# Substitutions in a nanobody designed against a PilZ domain protein

The target was a PilZ domain-containing protein from Piscirickettsiaceae, possibly represented here by a single domain. Its binding site lay mainly on a helix and a neighbouring loop.

Target sequence: MQNQPEQRKFDRIATERPISIQRNQTSIQGKMLDLSENGIGILSPEPVTTGEKVSVDFNLPLLNRASIQLEGIIIHVTSVRQQYLIGLQFTNLPTHMQAMIAEFIRYHHRLD

Starting nanobody: EVQLVESGGGLVQAGGSLRLSCVASGITLEDSLMAWYRQPPGNERDWVATILGEFTVYADSVKGRFTVSRDNAKNTLYLQMNSLEPEDTATYYCWDENAKIWGQGTLVTVSS

Predicted starting complex, target first:
């Protein structure tokens, strides 16, 4: 590809909003720190395991009253002052969700 | 029971217009993430458009020609299709991400 994809692999937005990490029988109430087309950075009060498959639930700020649920795999966990910085990489992301996330990031950059 | 029912498909000449409807029952479409997909004859289902609140995003192949909208009072999602081309021939489906359901589809045939 002669043109760099529009900073897409480096396109991420900082956003602080509640996010729920769903495990089969439990959930963790964390804080989303950033969002990109391929993943989410999360601050969690509880640990998770690298390689763990989870679902996450969150809302986007613009008029969204229903939870968005996405699947992913934990790719890193770093302990920070009794909390955990978690990297989640999306898995099985449907095309409509990929397109929506990309457009949301593009829109967010225009407001900055 | 949760259902999505598409309608408004038909036969139209190239350059023409159609408006598709997707009526939901058993769920409320307000604030749902909704998408339109289409399946050309003999092909896989392709993403067309997504709407969440006032936020819309379109596949490049339909951008500028198709407009997705929602009437919350009628619990109905619309796809306005203008400047139709033979390659737009497909069965069109609506998808509700929150309920994880498809409609039955409505056939659009664009003749040259």
């Amino acid at each position: 590809m002669q043109n760099q994809p529009e900073q897409r692999k480096f396109d991420r937005i900082a956003t602080e909003r509640p996010i729920s990490i769903q495990r089969n029988q439990t959930s963790i109430q964390g804080k989303m720190l950033d969002l990109s087309e391929n993943g989410i950075g999360i601050l969690s009060p509880e640990p998770v395991t690298t390689g763990e498959k989870v679902s996450v639930d969150f809302n986007l700020p613009l008029l969204n009253r229903a939870s968005i649920q996405l699947e992913g795999i934990i790719i890193h966990v770093t302990s920070v002052r009794q909390q955990y910085l978690i990297g989640l990489q999306f898995t099985n992301l449907p095309t409509h969700m990929q397109a929506m996330i990309a457009e949301f990031i593009r829109y967010h950059h225009r407001l900055d | 029971e949760v259902q999505l029912v598409e309608s408004g498909g038909g036969l139209v000449q190239a350059g023409g217009s159609l408006r598709l409807s997707c009526v939901a029952s058993g769920i409320t479409l307000e604030d749902s993430l909704m998408a339109w997909y289409r399946q050309p004859p003999g092909n896989e289902r392709d993403w067309v458009a997504t709407i969440l609140g006032e936020f819309t995003v379109y596949a490049d192949s339909v951008k500028g020609r198709f407009t997705v909208s929602r009437d919350n009072a009628k619990n109905t999602l619309y796809l306005q299709m203008n400047s139709l081309e033979p390659e737009d021939t497909a069965t069109y489906y609506c998808w509700d991400e929150n309920a994880k359901i498809w409609g039955q589809g409505t056939l659009v045939t664009v003749s040259s």

Residues are numbered sequentially along each chain, without an antibody numbering scheme. All structures and binding outcomes here were predictions, with no experimental measurements behind them.

In the starting model, binder A35, Y37, W47, W95 and E97 surrounded H96 of the target helix, while binder L33, T50, F55 and V57 lay against other parts of that helix. On the target loop, R65 formed a salt bridge with binder D31, and the backbone of S67 hydrogen-bonded to binder N98. Each step altered the binder, starting from the best design so far, and was judged against that design.

## Step 1: K to T at position 100

Changing K to T at position 100 made predicted binding much weaker. This CDR3 lysine had only grazed target Q69, yet with threonine the binder could not be placed reliably. So slight a contact did not explain the loss. The lysine stayed.

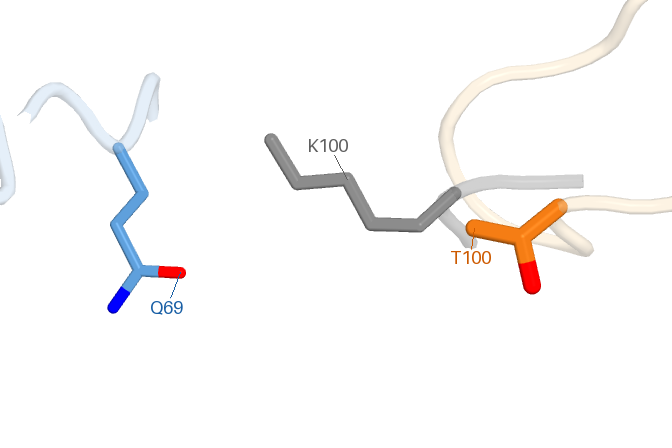
K to T at binder position 100 near target Q69, with the old side chain in gray, the new one in orange and the target residue in blue. The close-ups each come from a single predicted structure, whose polar contacts are dashed; a bond that most other predictions lack is treated as absent in the text.

## Step 2: E to M at position 97

With E to M at position 97, computed binding went down sharply. The CDR3 glutamate had hydrogen-bonded to target H96 and rested against target M97; the variant had no dependable pose and was dropped. Methionine has similar reach but lacks the carboxylate, suggesting that the polar tip mattered.

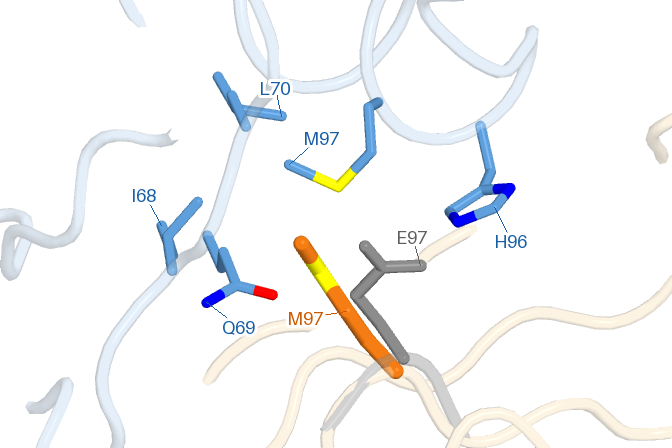
E to M at binder position 97, overlaid on the earlier pose, with target I68, Q69, L70, H96 and M97.

## Step 3: V to L at position 57 and E to D at position 97

Together, V to L at position 57 and E to D at position 97 were predicted to impair binding. In CDR2, leucine kept valine's contacts with target A99 and E103 but lost M100. Aspartate, one carbon shorter than glutamate, still hydrogen-bonded to target H96 but no longer reached M97.

Among other shifts, binder D31 lost its salt bridge to target R65, and binder F55 gained target L63 while losing F104. Neither substitution could be blamed alone, and neither was kept.

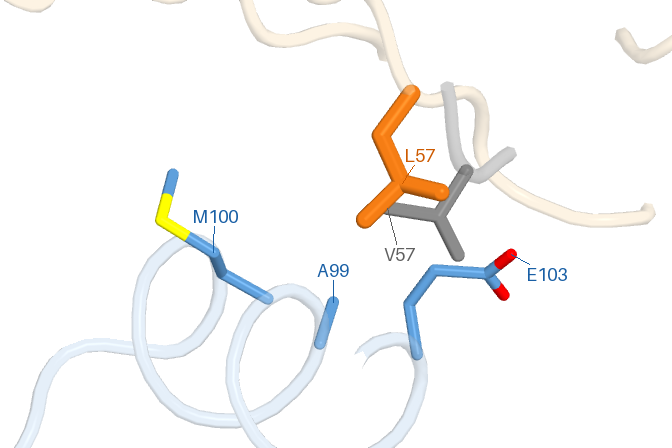
V to L at binder position 57, with target A99, M100 and E103.

## Step 4: T to M at position 50 and E to L at position 97

Predicted affinity decreased greatly with T to M at position 50 and E to L at position 97. Binder T50, in CDR2, had lain against target M100, and binder E97 had hydrogen-bonded to target H96, which a leucine side chain cannot do. No reliable complex emerged to separate the effects, and both substitutions were discarded.

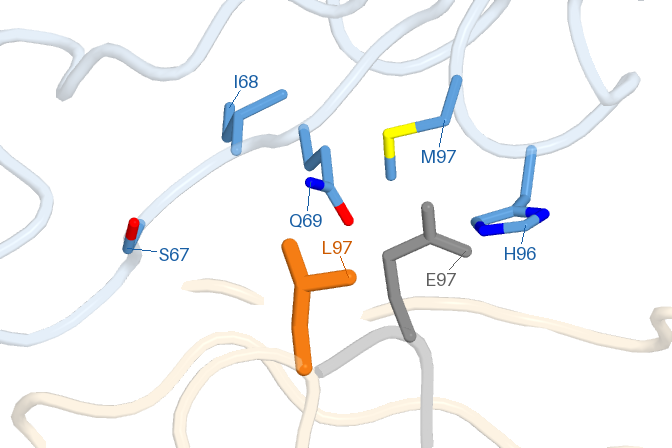
E to L at binder position 97, with target S67, I68, Q69, H96 and M97.

## Step 5: E to F at position 97

The substitution of E to F at position 97 was predicted to impair binding severely. The binder's placement became uncertain. A bulky nonpolar ring could not reproduce glutamate's hydrogen bond to target H96, probably the same shortcoming that methionine had. Glutamate was retained.

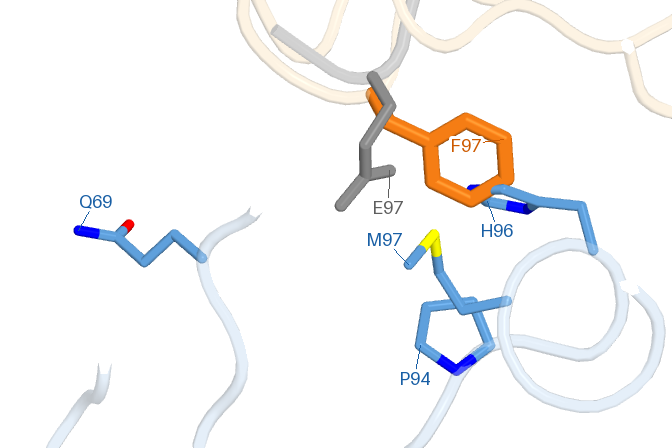
E to F at binder position 97, overlaid on the earlier pose, with target Q69, P94, H96 and M97.

## Step 6: N to L at position 98

After N to L at position 98, predicted binding was weaker. The CDR3 asparagine had hydrogen-bonded to the backbone of target S67, whereas leucine made no lasting contact. The two are similar in size, so the likely cost was the amide, a good partner for exposed loop backbone. Asparagine stayed.

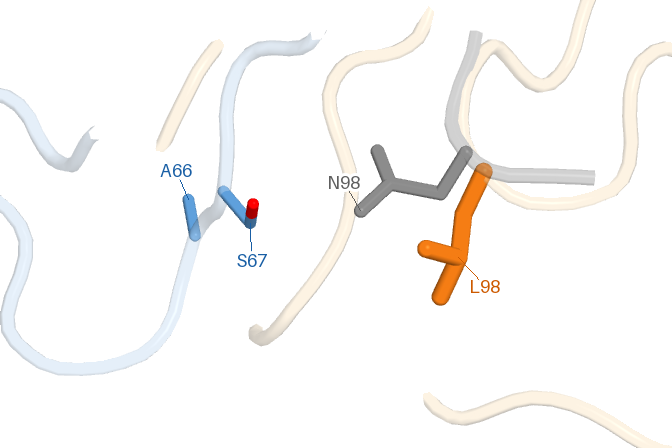
N to L at binder position 98, with target A66 and S67.

## Step 7: L to Y at position 33 and L to K at position 52

Combining L to Y at position 33 with L to K at position 52 sent computed binding far down. Binder L33, in CDR1, had rested on target M97, and binder L52, in CDR2, had brushed target L60 and I68. The variant found no convincing pose and was set aside. Either tyrosine's bulk or lysine's charge may have suited these nonpolar neighbours poorly.

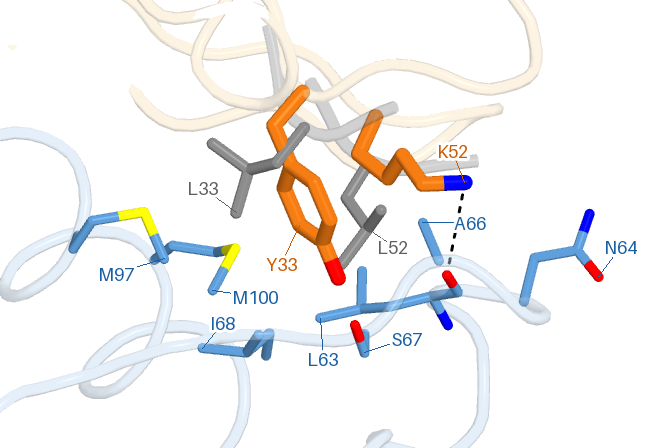
L to Y at binder position 33 and L to K at position 52, with target residues including L63, I68, M97 and M100.

## Step 8: K to P at position 100

Predicted affinity decreased steeply for K to P at position 100. As with threonine, replacing a lysine that only skimmed target Q69 left the complex uncertain. The contacts offered no explanation, though lysine may have supported the shape of CDR3. The starting nanobody remained the best design so far.

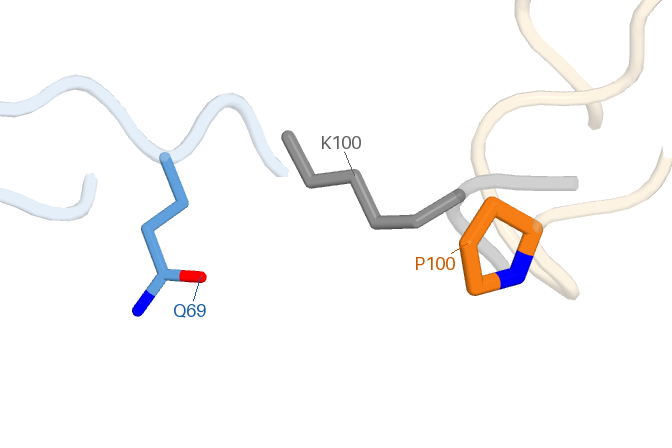
K to P at binder position 100, with target Q69.

## Step 9: F to L at position 55

Changing F to L at position 55 was predicted to improve binding. The CDR2 phenylalanine had contacted target M100, E103, F104 and Y107. Leucine exchanged target E103 for L62 and kept the rest. A smaller, branched side chain may have fitted the nonpolar surface between helix and loop more comfortably. This became the best design so far.

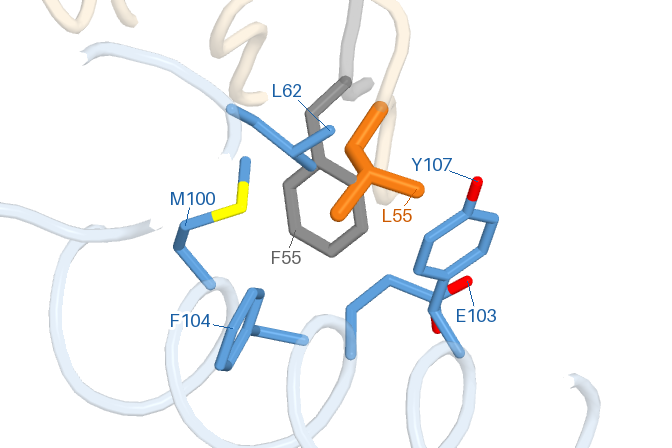
F to L at binder position 55, with target L62, M100, E103, F104 and Y107.

## Step 10: I to P at position 51 and G to R at position 53

With I to P at position 51 and G to R at position 53, predicted affinity increased. In CDR2, isoleucine had only grazed target M100, and proline made no consistent contact. Glycine had just touched target L62, whereas arginine formed a backbone-to-backbone hydrogen bond with it and lay against target L63 and N64.

Nearby, binder L33 gained target L63, binder L52 traded target L63 for E103, and binder T50 and L55 lost target M100 and L62, respectively. Closer engagement of the target loop was a plausible benefit, but this step could not divide the credit. Both substitutions were carried forward.

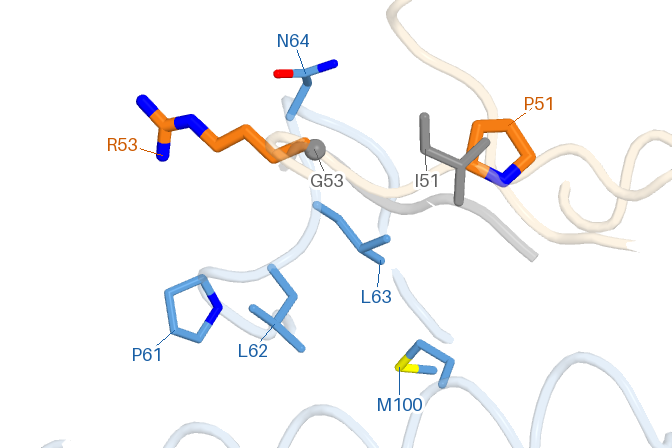
G to R at binder position 53 and I to P at position 51, with target P61, L62, L63, N64 and M100.

## Step 11: R to Y at position 53 and W to Y at position 95

Predicted binding was far weaker after R to Y at position 53 and W to Y at position 95. Binder R53 had held the target loop, while binder W95, in CDR3, had both pressed against target H96 and hydrogen-bonded to it. The variant gave no trustworthy pose and was rejected. Tyrosine differs from both residues in shape and in the placement of its polar group, so either change could have been responsible.

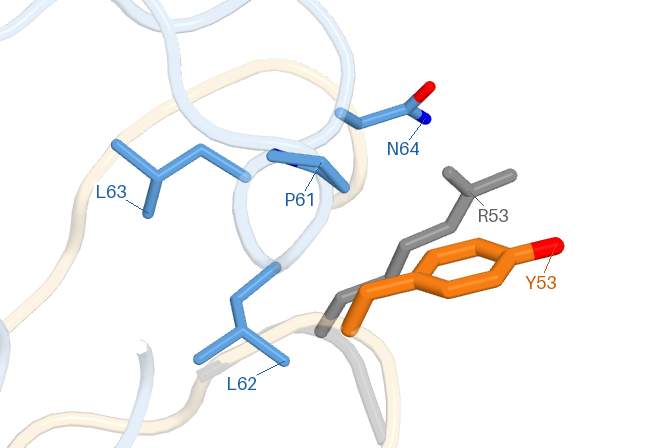
R to Y at binder position 53, with target P61, L62, L63 and N64.

## Step 12: E to K at position 30

The substitution of E to K at position 30 left computed binding about the same. The CDR1 glutamate had lightly touched target N64, and lysine hydrogen-bonded to that residue through its own backbone. Tolerance of a charge reversal suggested that this side chain contributed little. The substitution was not adopted.

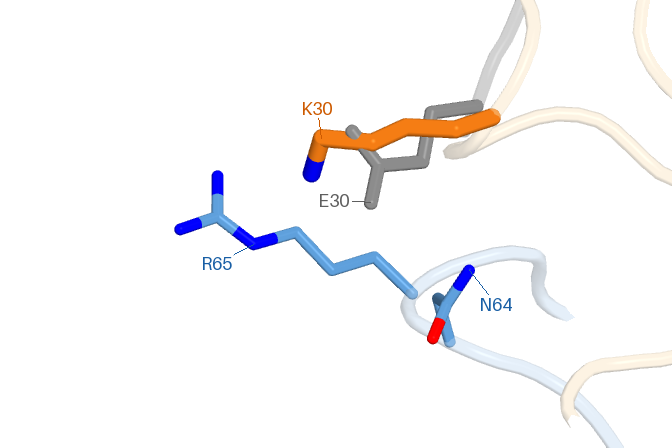
E to K at binder position 30, with target N64 and R65.

## Step 13: A to L at position 35

Computed binding went down with A to L at position 35. Both side chains at this CDR1 position touched target H96. With leucine, however, binder Y37 lost its hydrogen bond to that histidine's backbone, and binder L33 and L52 lost target M97 and E103, respectively. The extra bulk probably nudged the helix out of place, and alanine was kept.

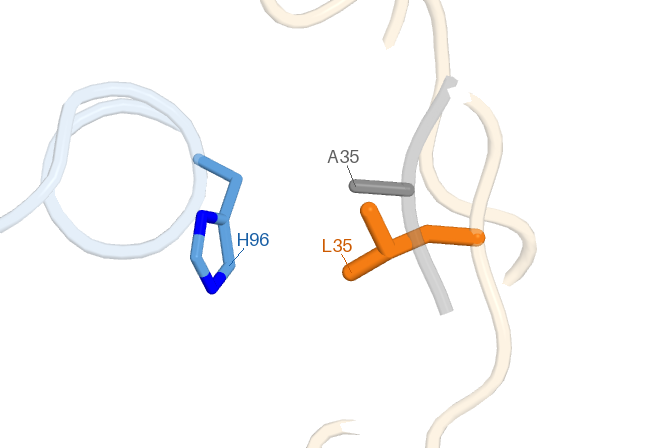
A to L at binder position 35, with target H96.

## Step 14: R to E at position 53 and E to Y at position 97

Pairing R to E at position 53 with E to Y at position 97 was predicted to impair binding greatly. Arginine had engaged target L62, L63 and N64, and glutamate target H96 and M97; their replacements yielded no credible complex. Earlier substitutions at binder position 97 had been very costly alone, so this said little about glutamate at position 53. Neither change was retained.

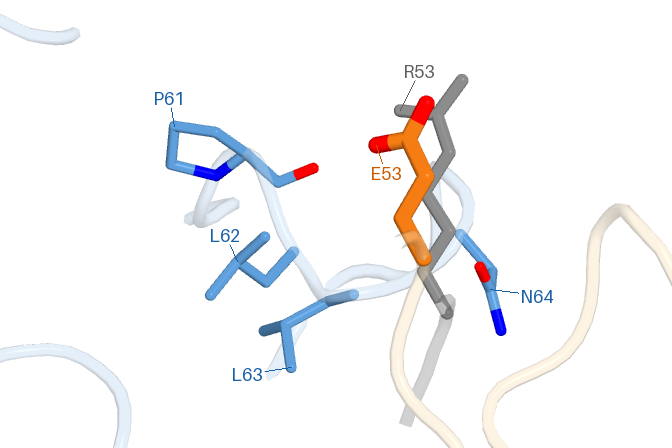
R to E at binder position 53, with target P61, L62, L63 and N64.

## Step 15: R to G at position 53

Changing R to G at position 53 decreased predicted affinity. Glycine made a backbone-to-backbone hydrogen bond with target L63 instead of L62, and arginine's packing against target L63 and N64 disappeared. Binder L52 also lost target L62. Because binder P51 remained, this reversal isolated a contribution from arginine, probably through its fit along the loop. Arginine stayed.

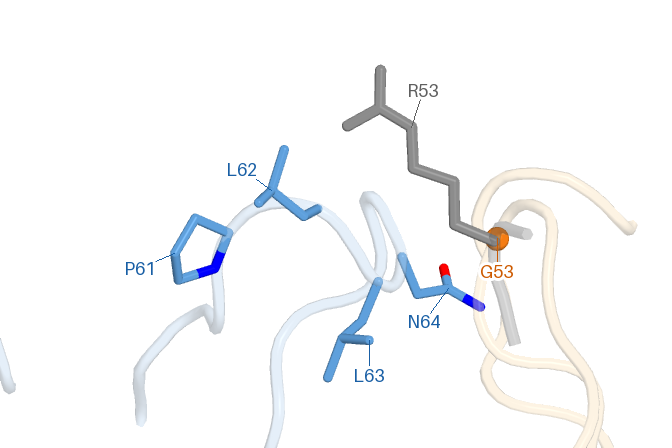
R to G at binder position 53, with target P61, L62, L63 and N64.

## Step 16: E to Q at position 30 and T to I at position 50

After E to Q at position 30 and T to I at position 50, predicted binding was much weaker. The original residues had only brushed target N64 and H96, respectively, yet the variant could not be positioned reliably and was dropped. Since position 30 had tolerated lysine, crowding by isoleucine near the histidine seemed the likelier cause, though it was not tested alone.

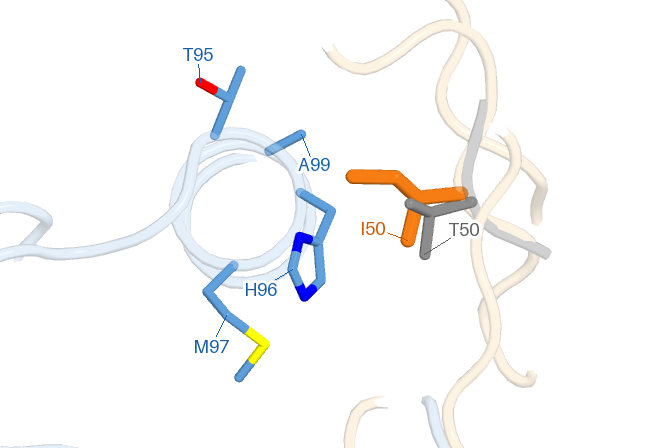
T to I at binder position 50, overlaid on the earlier pose, with target T95, H96, M97 and A99.

## Step 17: S to G at position 32

Predicted affinity was essentially unchanged by S to G at position 32. Either residue at this CDR1 position made only glancing contact with target A66. Binder L33 gained target M100, while binder L52 and E97 lost packing against target E103 and H96, respectively. These shifts may have balanced out, and serine was kept.

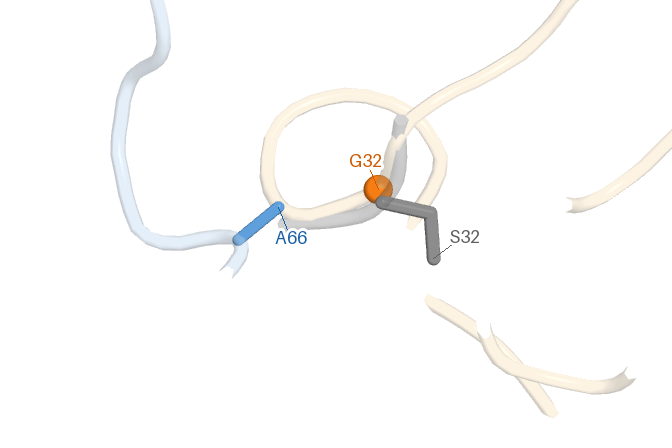
S to G at binder position 32, with target A66.

## The final design

The best design overall carried I to P at position 51, G to R at position 53 and F to L at position 55, all in CDR2. Its predicted binding was stronger than the starting nanobody's, and its interface was modelled with confidence.

Final sequence: EVQLVESGGGLVQAGGSLRLSCVASGITLEDSLMAWYRQPPGNERDWVATPLRELTVYADSVKGRFTVSRDNAKNTLYLQMNSLEPEDTATYYCWDENAKIWGQGTLVTVSS

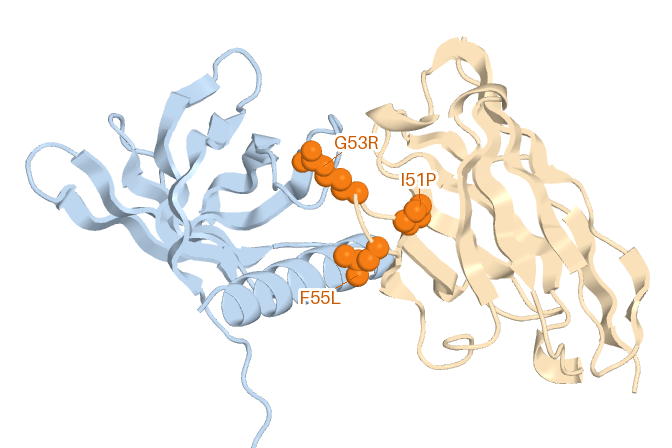
The whole final complex, with the target in pale blue, the binder in pale orange and the side chains that differ from the start as orange spheres.

## What this target wants from a binder

The predictions favored a snug, hydrogen-bonding pocket around target H96. Binder Y37, W95 and E97 supplied the bonds, while W47 and the small A35 completed the lining. Glutamate fared best at position 97, where every variant with a nonpolar or aromatic replacement had far weaker predicted binding.

Along the target loop, the models favored binder R53 against target L62, L63 and N64, and binder N98 at the backbone of target S67. Binder D31 kept its salt bridge with target R65. Across loop and helix, binder L33 and L52 covered nonpolar target residues. Leucine was preferred to phenylalanine at binder position 55, although in the final model it lay against target E103, as did binder V57. The separate value of binder P51 remained unknown.

The predictions argued against enlarging binder A35, removing the polar groups of E97 or N98, and replacing K100 with threonine or proline. Larger residues at position 50, tyrosine at 33 or 95 and lysine at 52 were also suspect, though each was tried only alongside another substitution.